# Reading a Protein Interface, One Swap at a Time

The surface to be covered belongs to a two-component response regulator from Cyanophyceae, one of a family of proteins that relay signals in bacteria. The patch combines the exposed side of a helix near the end of the regulator domain with nearby loops and strand ends. It offers greasy spots, several positively charged side chains and a few polar ones. The binder is a small protein of 65 residues, and it meets this patch mainly with its second and third helices and the loop between them.

Target sequence: MTRKVLVIDDSRVIRMRVKDMMPQEGLELLEARDGVEGMKMIRQHQPNLILLDFILPRKGGWDIFQEIQQDAHLHTTALVVMSGRKEEVVEKIPEPFAYFAFVSKPFEKAELFEAIRLATRFAGERLKRQQVAPTPTPVSADVEARVQALEAQVAQLRGELQSLRTWIQERLGG

Starting binder sequence: SISKEELERRDKILERVAREYGLDVEQAKENFYNGAGIFLLSPDMTDEEVEERAREFFEIFASDN

This is the structural model for those sequences.
């Protein structure tokens, strides 16, 4: 199967940088200049990876994100959100981000591929949930991902506290 | 450029790693190739790097033993 990447960004410079960074073999790079074209391309081509500029003409990145979450066929699609101003994204979608990976513009190739790896992990986690126990969920896929990320963070902090308690006991137990 | 022999070798790596995690090999490969896992690979990766990326992806599906 041909792997399809869709970049949705009104900046030709950004689309060209993405094209230069992506491998050419076994991959089809699709481009959209605005959100309406972007959604049309998403439905028509069903890309495996979407690189989404958060600020777009006609239909913004927030609206596209909401449409993606509502379509179960797109839950396995990896999503990277790009922005020159992270604050604009956070105003709509609080951290920690759990559905998509974020990359600040301008970005280097390494930053883009790290974001792709993280977005791939998020998409895999959604795919796992869909396959293990598809439930009639009253909450969005984003909310579920955020709950799981928070649960993992709590588990990590509990582990760090345990380590700290052990360290303190070793110093005082003498 | 990636050869047919390299693709076949990578496919065997994915199968081996999927079995290591106790996954259904056919489903695991479908999740990888038709899902987002394929973006973890590039044409110039060594077999060792391919295995590492396969482990990263398949570990998601094997969590909780």

The structures and the verdicts on binding here are all computed estimates of interface quality, and no experiment stands behind them.

In the starting model, the binder's second helix lays Phe39 against the target's Arg3, Val5, Asn48 and Leu49, while Ala36 and Leu40 touch the target's Thr120. On the third helix, Glu56 forms a salt bridge with the target's Arg117, and Ile60 and Phe61 cover the stretch from Arg121 to Lys128. Each round below swaps one or two binder residues in the working design, meaning the best design so far. Try to guess each result before reading on.

## 1. L41V and F61L

With L41V and F61L together, the predicted hold of the binder on the target loosens greatly. Leu41, near the end of the second helix, has no lasting contact with the target beforehand. Phe61, on the third helix, rests on the target's Gly124, Leu127 and Lys128. The new model settles on no reliable arrangement, so the replacement contacts cannot be read. One possible reason is that leucine, lacking an aromatic ring, fills the Phe61 site less well, but the two swaps are not separated. The starting design remains the working design.

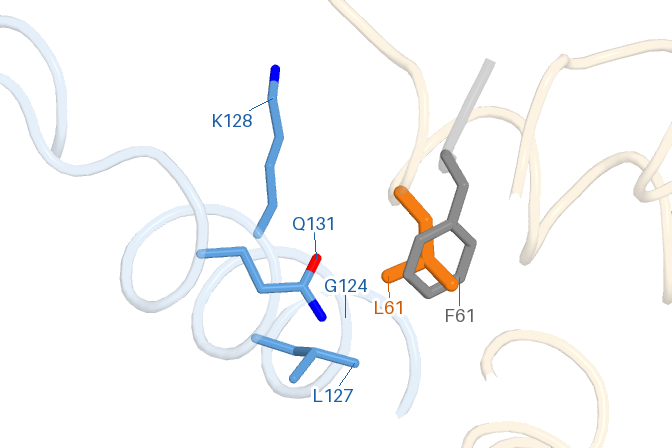
Close-up of F61L, with the old side chain in gray, the new one in orange, and the target's Gly124, Leu127, Lys128 and Gln131 in blue. Throughout, dashed lines are the polar contacts of just the one model drawn; the text counts only contacts that most of the models share.

## 2. I38V and I60F

Predicted binding to the target is what is examined for the I38V and I60F variant, and the result is a large loss relative to the working design. Ile38, on the second helix, touches the target's Arg3. Ile60, on the third, sits against the target's Arg121, Gly124 and Glu125, and its backbone hydrogen-bonds to Lys128. No trustworthy pose emerges after the swaps. Phenylalanine is bulkier than isoleucine and may not fit where Ile60 sits, though I38V could share the blame. Neither swap is kept.

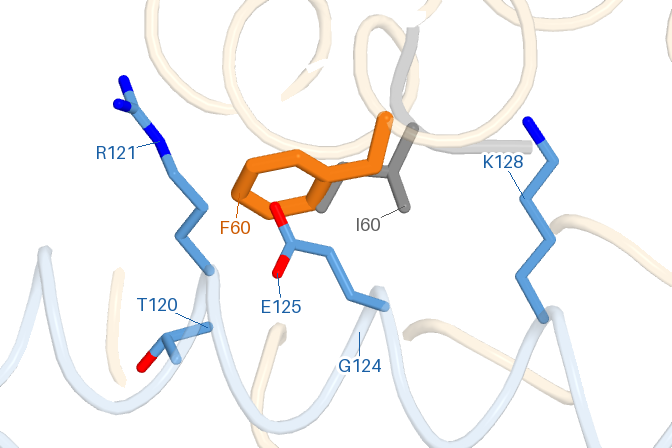
Close-up of I60F beside the target's Thr120, Arg121, Gly124, Glu125 and Lys128.

## 3. I60Q

For I60Q, predicted binding to the target is much lower. This swap is made alone, so the change belongs to position 60. The greasy Ile60 of the working design lies along the target's Arg121, Gly124 and Glu125, with a backbone hydrogen bond to Lys128. Glutamine is similar in length but polar, and the model can no longer place the binder dependably. The likely reason is that this site prefers a greasy side chain to a polar amide. Ile60 stays.

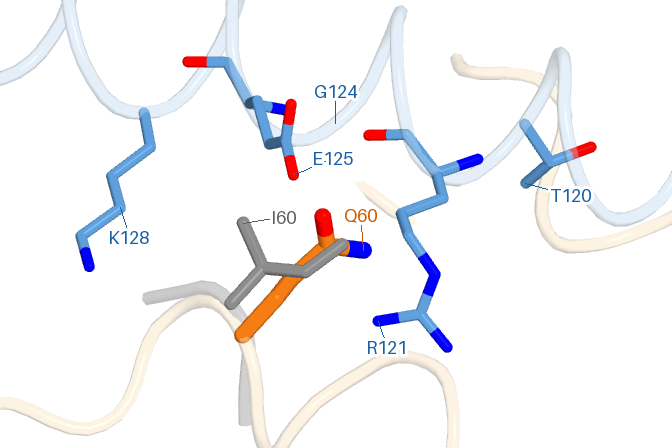
Close-up of I60Q beside the target's Thr120, Arg121, Gly124, Glu125 and Lys128.

## 4. P43G and I60F

Swapping in P43G and I60F is predicted to leave a much weaker binder of the target. Pro43, in the loop after the second helix, touches the target's Pro23. Ile60 holds the same third-helix contacts as before. With both residues changed, the computed arrangement is again too uncertain to interpret. Glycine has no side chain to offer Pro23, and it makes a loop more flexible, which may contribute. The pair cannot be divided into separate effects, and the working design is unchanged.

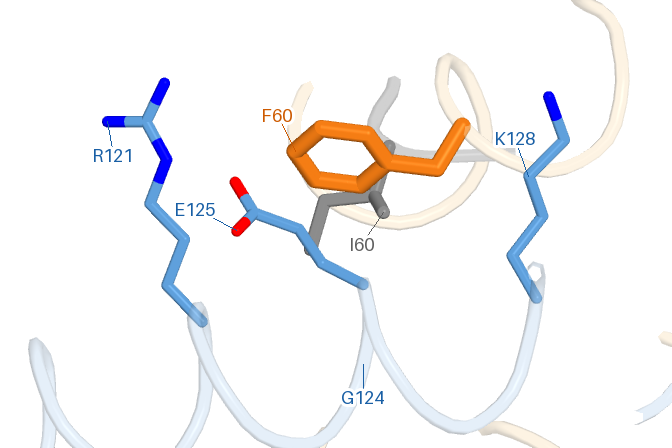
Close-up of I60F, here made together with P43G, beside the target's Arg121, Gly124, Glu125 and Lys128.

## 5. S42D

With S42D, the predicted hold of the binder on the target tightens greatly. Ser42, in the loop just after the second helix, has no steady partner in the target. Asp42 forms a salt bridge with the target's Lys109 and also rests against Phe113. The likely reason is charge: a negative side chain meets a positive one.

The whole pose shifts too. The backbones of Tyr33 and Gly35 gain hydrogen bonds to the target's Arg3 and Thr120, and Ile38 moves from Arg3 to Met22. Phe39 leaves Arg3, and Asn31 loses its hydrogen bond to Gln131. S42D is carried forward.

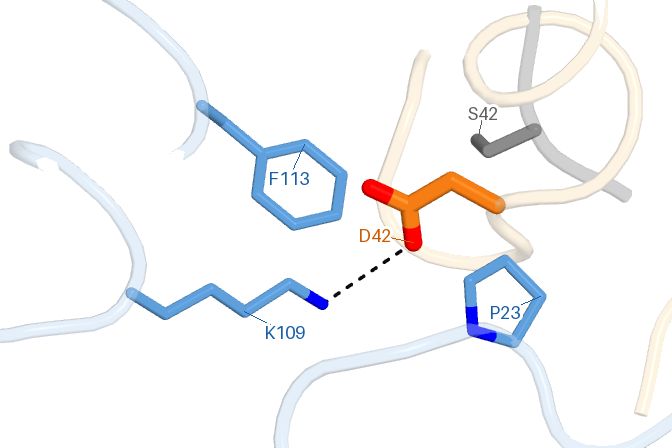
Close-up of S42D beside the target's Pro23, Lys109 and Phe113.

## 6. G35I and A36L

Predicted binding to the target is what is examined for the G35I and A36L variant, and the result is a gain over the working design. Both positions lie on the second helix. Gly35 offers only a backbone hydrogen bond to the target's Thr120, whereas Ile35 rests its side chain on Thr120 and Ala123. Residue 36 touches Thr120 both before and after.

Elsewhere, the binder's Asn34 gains a hydrogen bond to the target's Arg3, and Phe57 loses touch with Thr120. Added greasy surface at position 35 may help, but the two swaps share the credit. Both enter the working design.

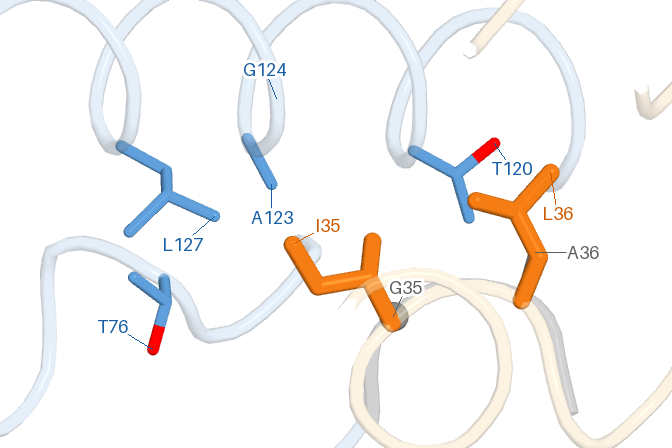
Close-up of G35I and A36L beside the target's Thr76, Thr120, Ala123, Gly124 and Leu127.

## 7. I2Y

For I2Y, predicted binding to the target is lower. Residue 2 sits in the loose stretch at the start of the binder, and in the working design Ile2 has no steady contact with the target. Tyr2 does little more than graze the target's Glu25, while neighboring Ser1 loses its own contact with that residue. The larger aromatic side chain seems to gain too little to repay the disturbance, although so small a change in contacts explains the result only partly. Ile2 is retained.

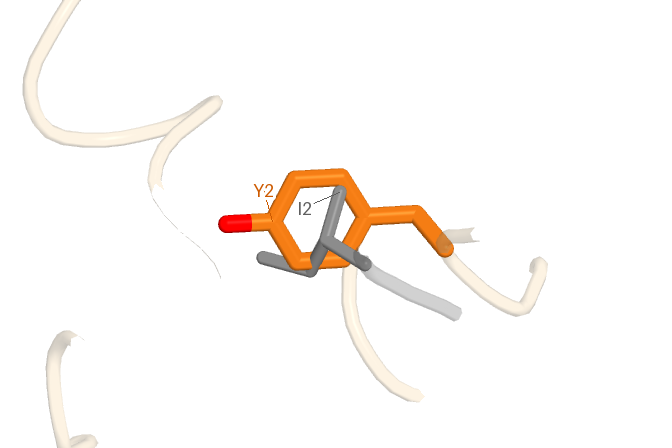
Close-up of I2Y, with no target residue close enough to be drawn.

## 8. F39R and F57V

Swapping in F39R and F57V is expected to leave the binder a much weaker binder of the target. In the shifted pose, Phe39 on the second helix nestles against the target's Phe113, Ile116 and Arg117. Phe57, on the third helix, touches Gly124. The variant yields no dependable model to compare. Arg39 would bring a positive charge to a site that includes the target's own Arg117, a plausible source of trouble, but F57V is present as well. Both phenylalanines remain.

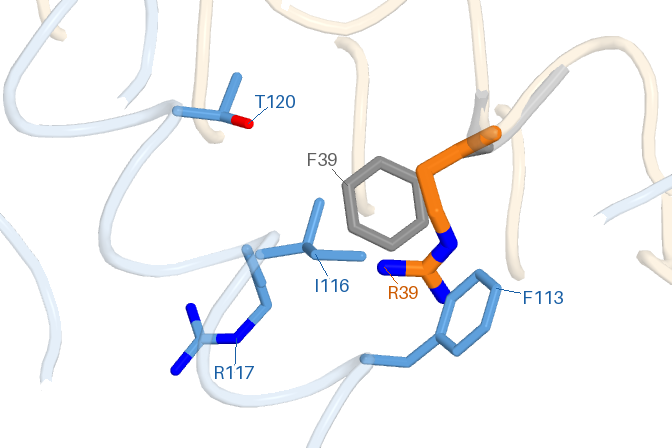
Close-up of F39R beside the target's Phe113, Ile116, Arg117 and Thr120.

## 9. I38V and L41Y

With I38V and L41Y, the predicted hold of the binder on the target tightens. Both residues are on the second helix. Ile38 touches the target's Met22, Pro23, Leu27, Phe113 and Ile116; the smaller Val38 keeps Met22, Leu27 and Phe113. Leu41 lies on Pro23 and Gly26, and Tyr41 holds both while adding Leu27.

The binder's Ile35 loses its contact with Ala123. The larger, aromatic tyrosine may more than repay what is given up, though the pair is not separated. Both swaps join the working design.

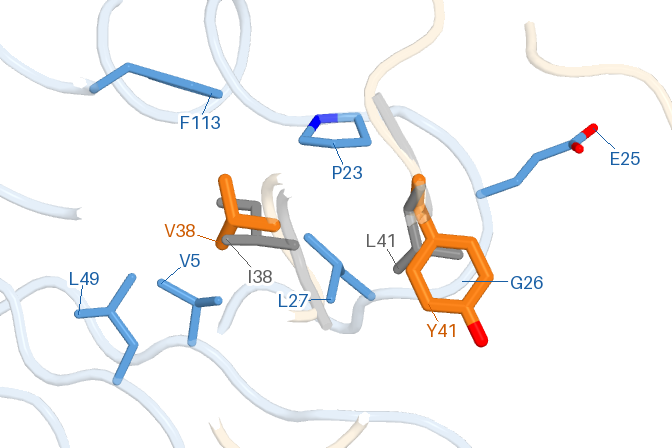
Close-up of I38V and L41Y beside the target's Val5, Pro23, Glu25, Gly26, Leu27, Leu49 and Phe113.

## 10. I35Q and D44Q

Predicted binding to the target is what is examined for the I35Q and D44Q variant, and the result is a large loss relative to the working design. Ile35 rests on the target's Thr120. Gln35 still does, and its side chain hydrogen-bonds to the backbone of Thr76 while its own backbone bonds to Thr120. In the loop, Asp44 has a salt bridge with the target's Lys109, which Gln44 reduces to a hydrogen bond.

Tyr41 even gains a contact with Glu25. More hydrogen bonds therefore do not mean a better prediction. A polar side chain in place of a greasy one at position 35 may be costly, but the pair leaves this unproven. Neither swap is adopted.

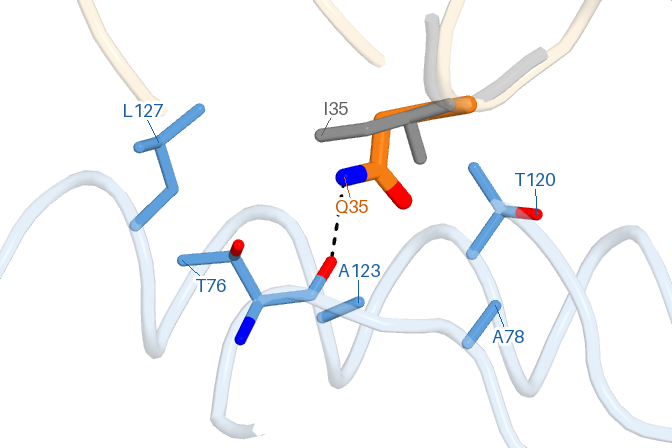
Close-up of I35Q beside the target's Thr76, Ala78, Thr120, Ala123 and Leu127.

## 11. Y33L and Y41R

For Y33L and Y41R, predicted binding to the target is far lower. On the second helix, residue 33 keeps its backbone hydrogen bond to the target's Arg3 after the swap. Tyr41 covers the target's Pro23, Gly26 and Leu27, while Arg41 retains the first two and loses Leu27. Val38 picks up Pro23. Trading an aromatic ring for a charged chain on this greasy patch may hurt, yet the contact changes look modest beside so large a drop. The working design stands.

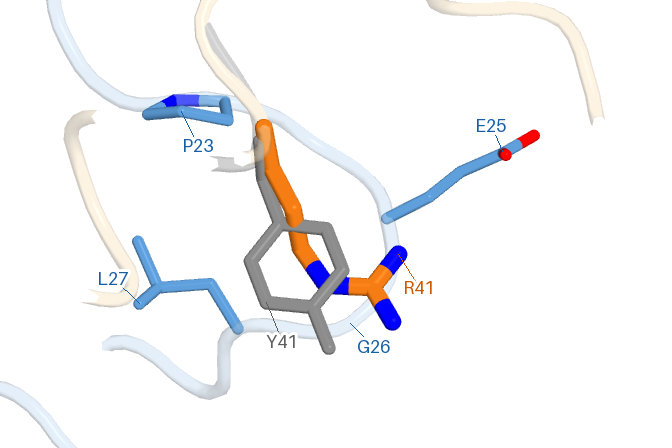
Close-up of Y41R beside the target's Pro23, Glu25, Gly26 and Leu27.

## 12. G37E and I60L

Swapping in G37E and I60L is predicted to leave a much weaker binder of the target. Gly37, on the second helix, only brushes the target's Leu27, and Glu37 finds no steady partner. On the third helix, Leu60 keeps the contacts with Arg121, Gly124 and Glu125 and the backbone hydrogen bond to Lys128, but no longer rests on Lys128 itself.

Ile35 and Val38 gain contacts with Ala123 and Pro23. Glu37 adds bulk and charge without a matching partner, which may matter, but the contacts do not account for the size of the loss. Gly37 and Ile60 stay.

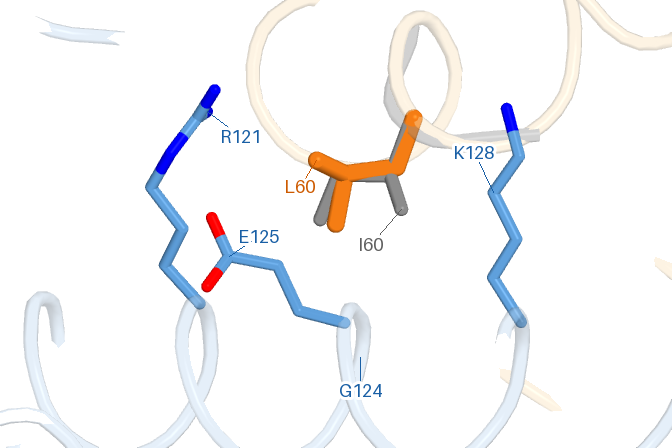
Close-up of I60L beside the target's Arg121, Gly124, Glu125 and Lys128.

## 13. Y33L and L36A

With Y33L and L36A, the predicted hold of the binder on the target tightens. Tyr33 has a backbone hydrogen bond to the target's Arg3, whereas Leu33 makes only slight contact there. Ala36, a return to the starting residue, still touches Thr120 as Leu36 does.

The gains lie next door on the second helix: Ile35 now reaches the target's Ala123 and Leu127, and Val38 reaches Pro23. The smaller alanine may leave its neighbors more room, though Y33L could contribute too. Both swaps are carried forward.

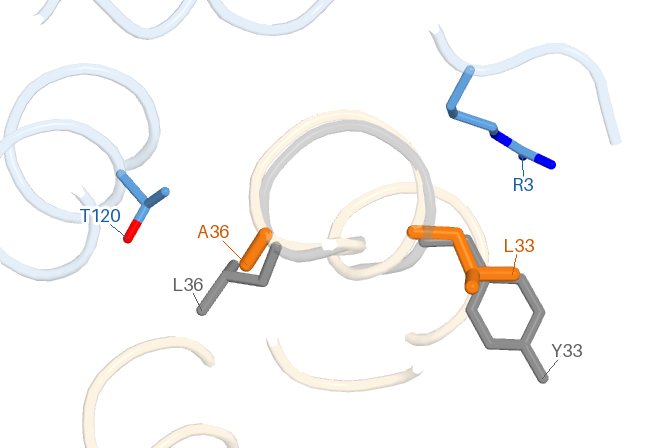
Close-up of Y33L and L36A beside the target's Arg3 and Thr120.

## 14. Y41R and F61L

Predicted binding to the target is what is examined for the Y41R and F61L variant, and the result is a loss relative to the working design. Arg41 again keeps the target's Pro23 and Gly26 but gives up Leu27. On the third helix, Phe61 covers Gly124, Leu127 and Lys128; Leu61 holds only Leu127 and adds a backbone hydrogen bond to Lys128.

The backbone of Ser63 also bonds to Lys128, but Glu56 and Ile60 lose backbone hydrogen bonds to Arg121 and Lys128, and Ile60 no longer rests on Lys128. Losing two aromatic rings plausibly weakens the greasy contacts. Tyr41 and Phe61 are retained.

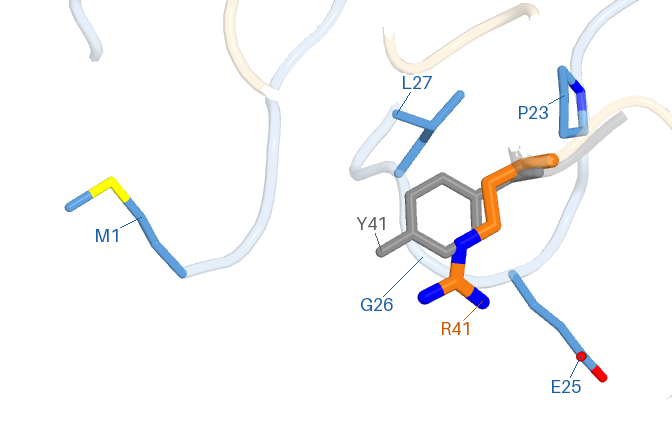
Close-up of Y41R beside the target's Met1, Pro23, Glu25, Gly26 and Leu27.

## 15. F39V and D44E

For F39V and D44E, predicted binding to the target is far lower. Phe39 lies against the target's Phe113, Ile116 and Arg117, and Val39 has no steady contact at all. In the loop, Glu44 preserves the salt bridge with Lys109 that Asp44 makes.

Leu33 gains a backbone hydrogen bond to Arg3, but Val38 loses Met22 and Tyr41 loses Leu27. Valine is probably too small to replace the phenylalanine ring, although D44E is not cleared by this test. The working design is unchanged.

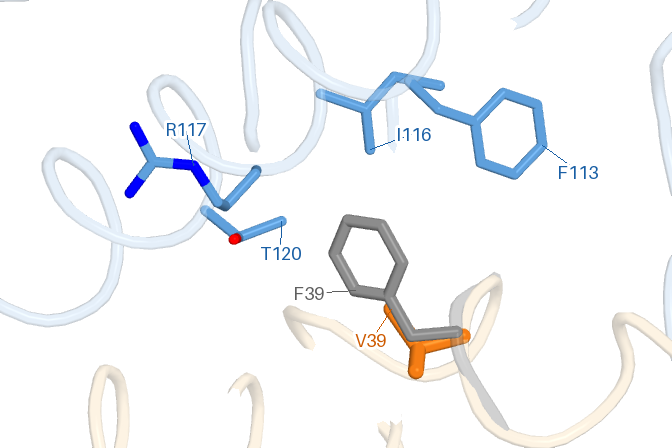
Close-up of F39V beside the target's Phe113, Ile116, Arg117 and Thr120.

## 16. L33V and E56Q

Swapping in L33V and E56Q is expected to leave the binder a much weaker binder of the target. Val33 makes more of the target's Arg3 than Leu33 does, touching it and adding a backbone hydrogen bond. On the third helix, Gln56 keeps its backbone hydrogen bond to Arg121 but loses the salt bridge that Glu56 forms with Arg117.

Val38 also parts from Met22 and Pro23. Glutamine carries no charge to answer the arginine, a likely part of the cost, but the swaps are untested apart. Leu33 and Glu56 stay.

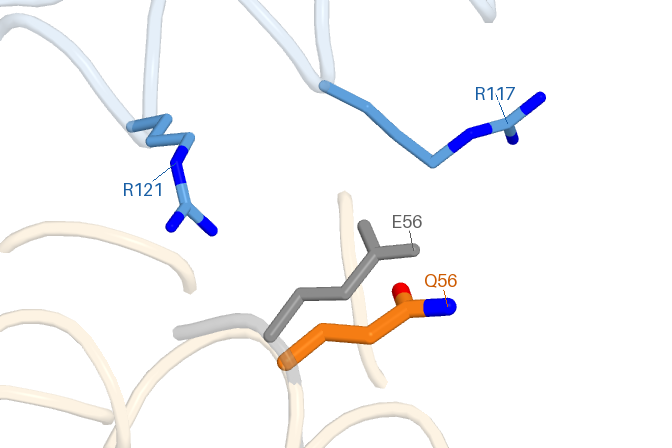
Close-up of E56Q beside the target's Arg117 and Arg121.

## 17. N34D and D44S

With N34D and D44S, the predicted hold of the binder on the target is about unchanged. On the second helix, Asn34 hydrogen-bonds to the target's Arg3, and Asp34 turns this into a salt bridge while keeping the backbone hydrogen bond to Asn48. In the loop, Ser44 replaces the salt bridge between Asp44 and Lys109 with a hydrogen bond. One charge pairing is gained and another lost, so the two may roughly cancel. With no gain, the working design keeps Asn34 and Asp44.

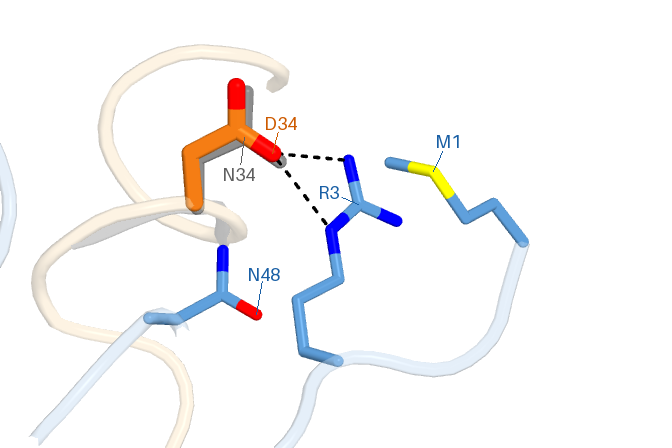
Close-up of N34D beside the target's Met1, Arg3 and Asn48.

## The design that stands

The best design overall is the one reached in round 13. It differs from the start by Y33L, G35I, I38V, L41Y and S42D, and its binding is predicted to be far better than the starting design's.

Final binder sequence: SISKEELERRDKILERVAREYGLDVEQAKENFLNIAGVFLYDPDMTDEEVEERAREFFEIFASDN

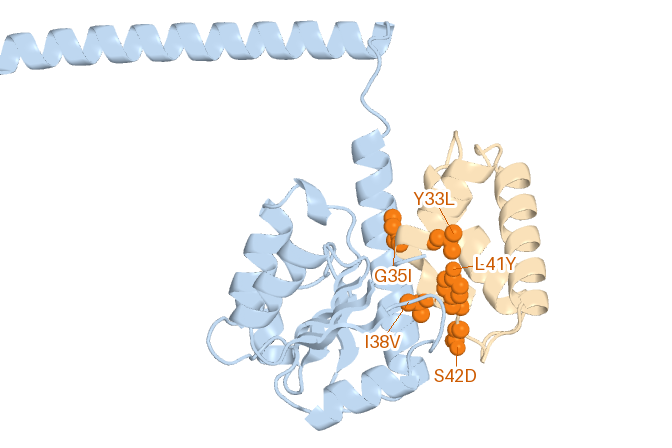
The whole final complex, with the target in pale blue, the binder in pale orange, and the side chains that differ from the start shown as orange spheres.

## What this target wants from a binder

The predictions favor a greasy second helix. Position 39 calls for phenylalanine against the target's Phe113, Ile116 and Arg117; arginine and valine both appear in much weaker pairs. Position 41 suits tyrosine over Pro23, Gly26 and Leu27, and arginine there falls short in both pairs that carry it. Isoleucine at 35 and valine at 38 belong to the best design, while position 36 accepts alanine or leucine in improving pairs.

On the third helix, isoleucine at 60 is the safest choice. Glutamine fails there on its own, and phenylalanine and leucine appear only in losing pairs. Phenylalanine at 61 also looks worth keeping, since both pairs with leucine do worse.

Charge helps where it has a partner. Asp42, tested alone, gives the clearest gain, facing the target's Lys109. Glu56 opposite Arg117 looks valuable, though its loss is tested only alongside L33V. Position 44 is less settled: serine appears in a pair that breaks even, while glutamine and glutamate appear in losing ones.

The predictions advise against polar side chains in greasy sites, positive charge beside the target's arginines, and small residues where an aromatic ring does the covering. They also caution against counting contacts: round 10 adds hydrogen bonds and still loses. Where swaps came in pairs, these lessons remain likely readings, best checked one swap at a time.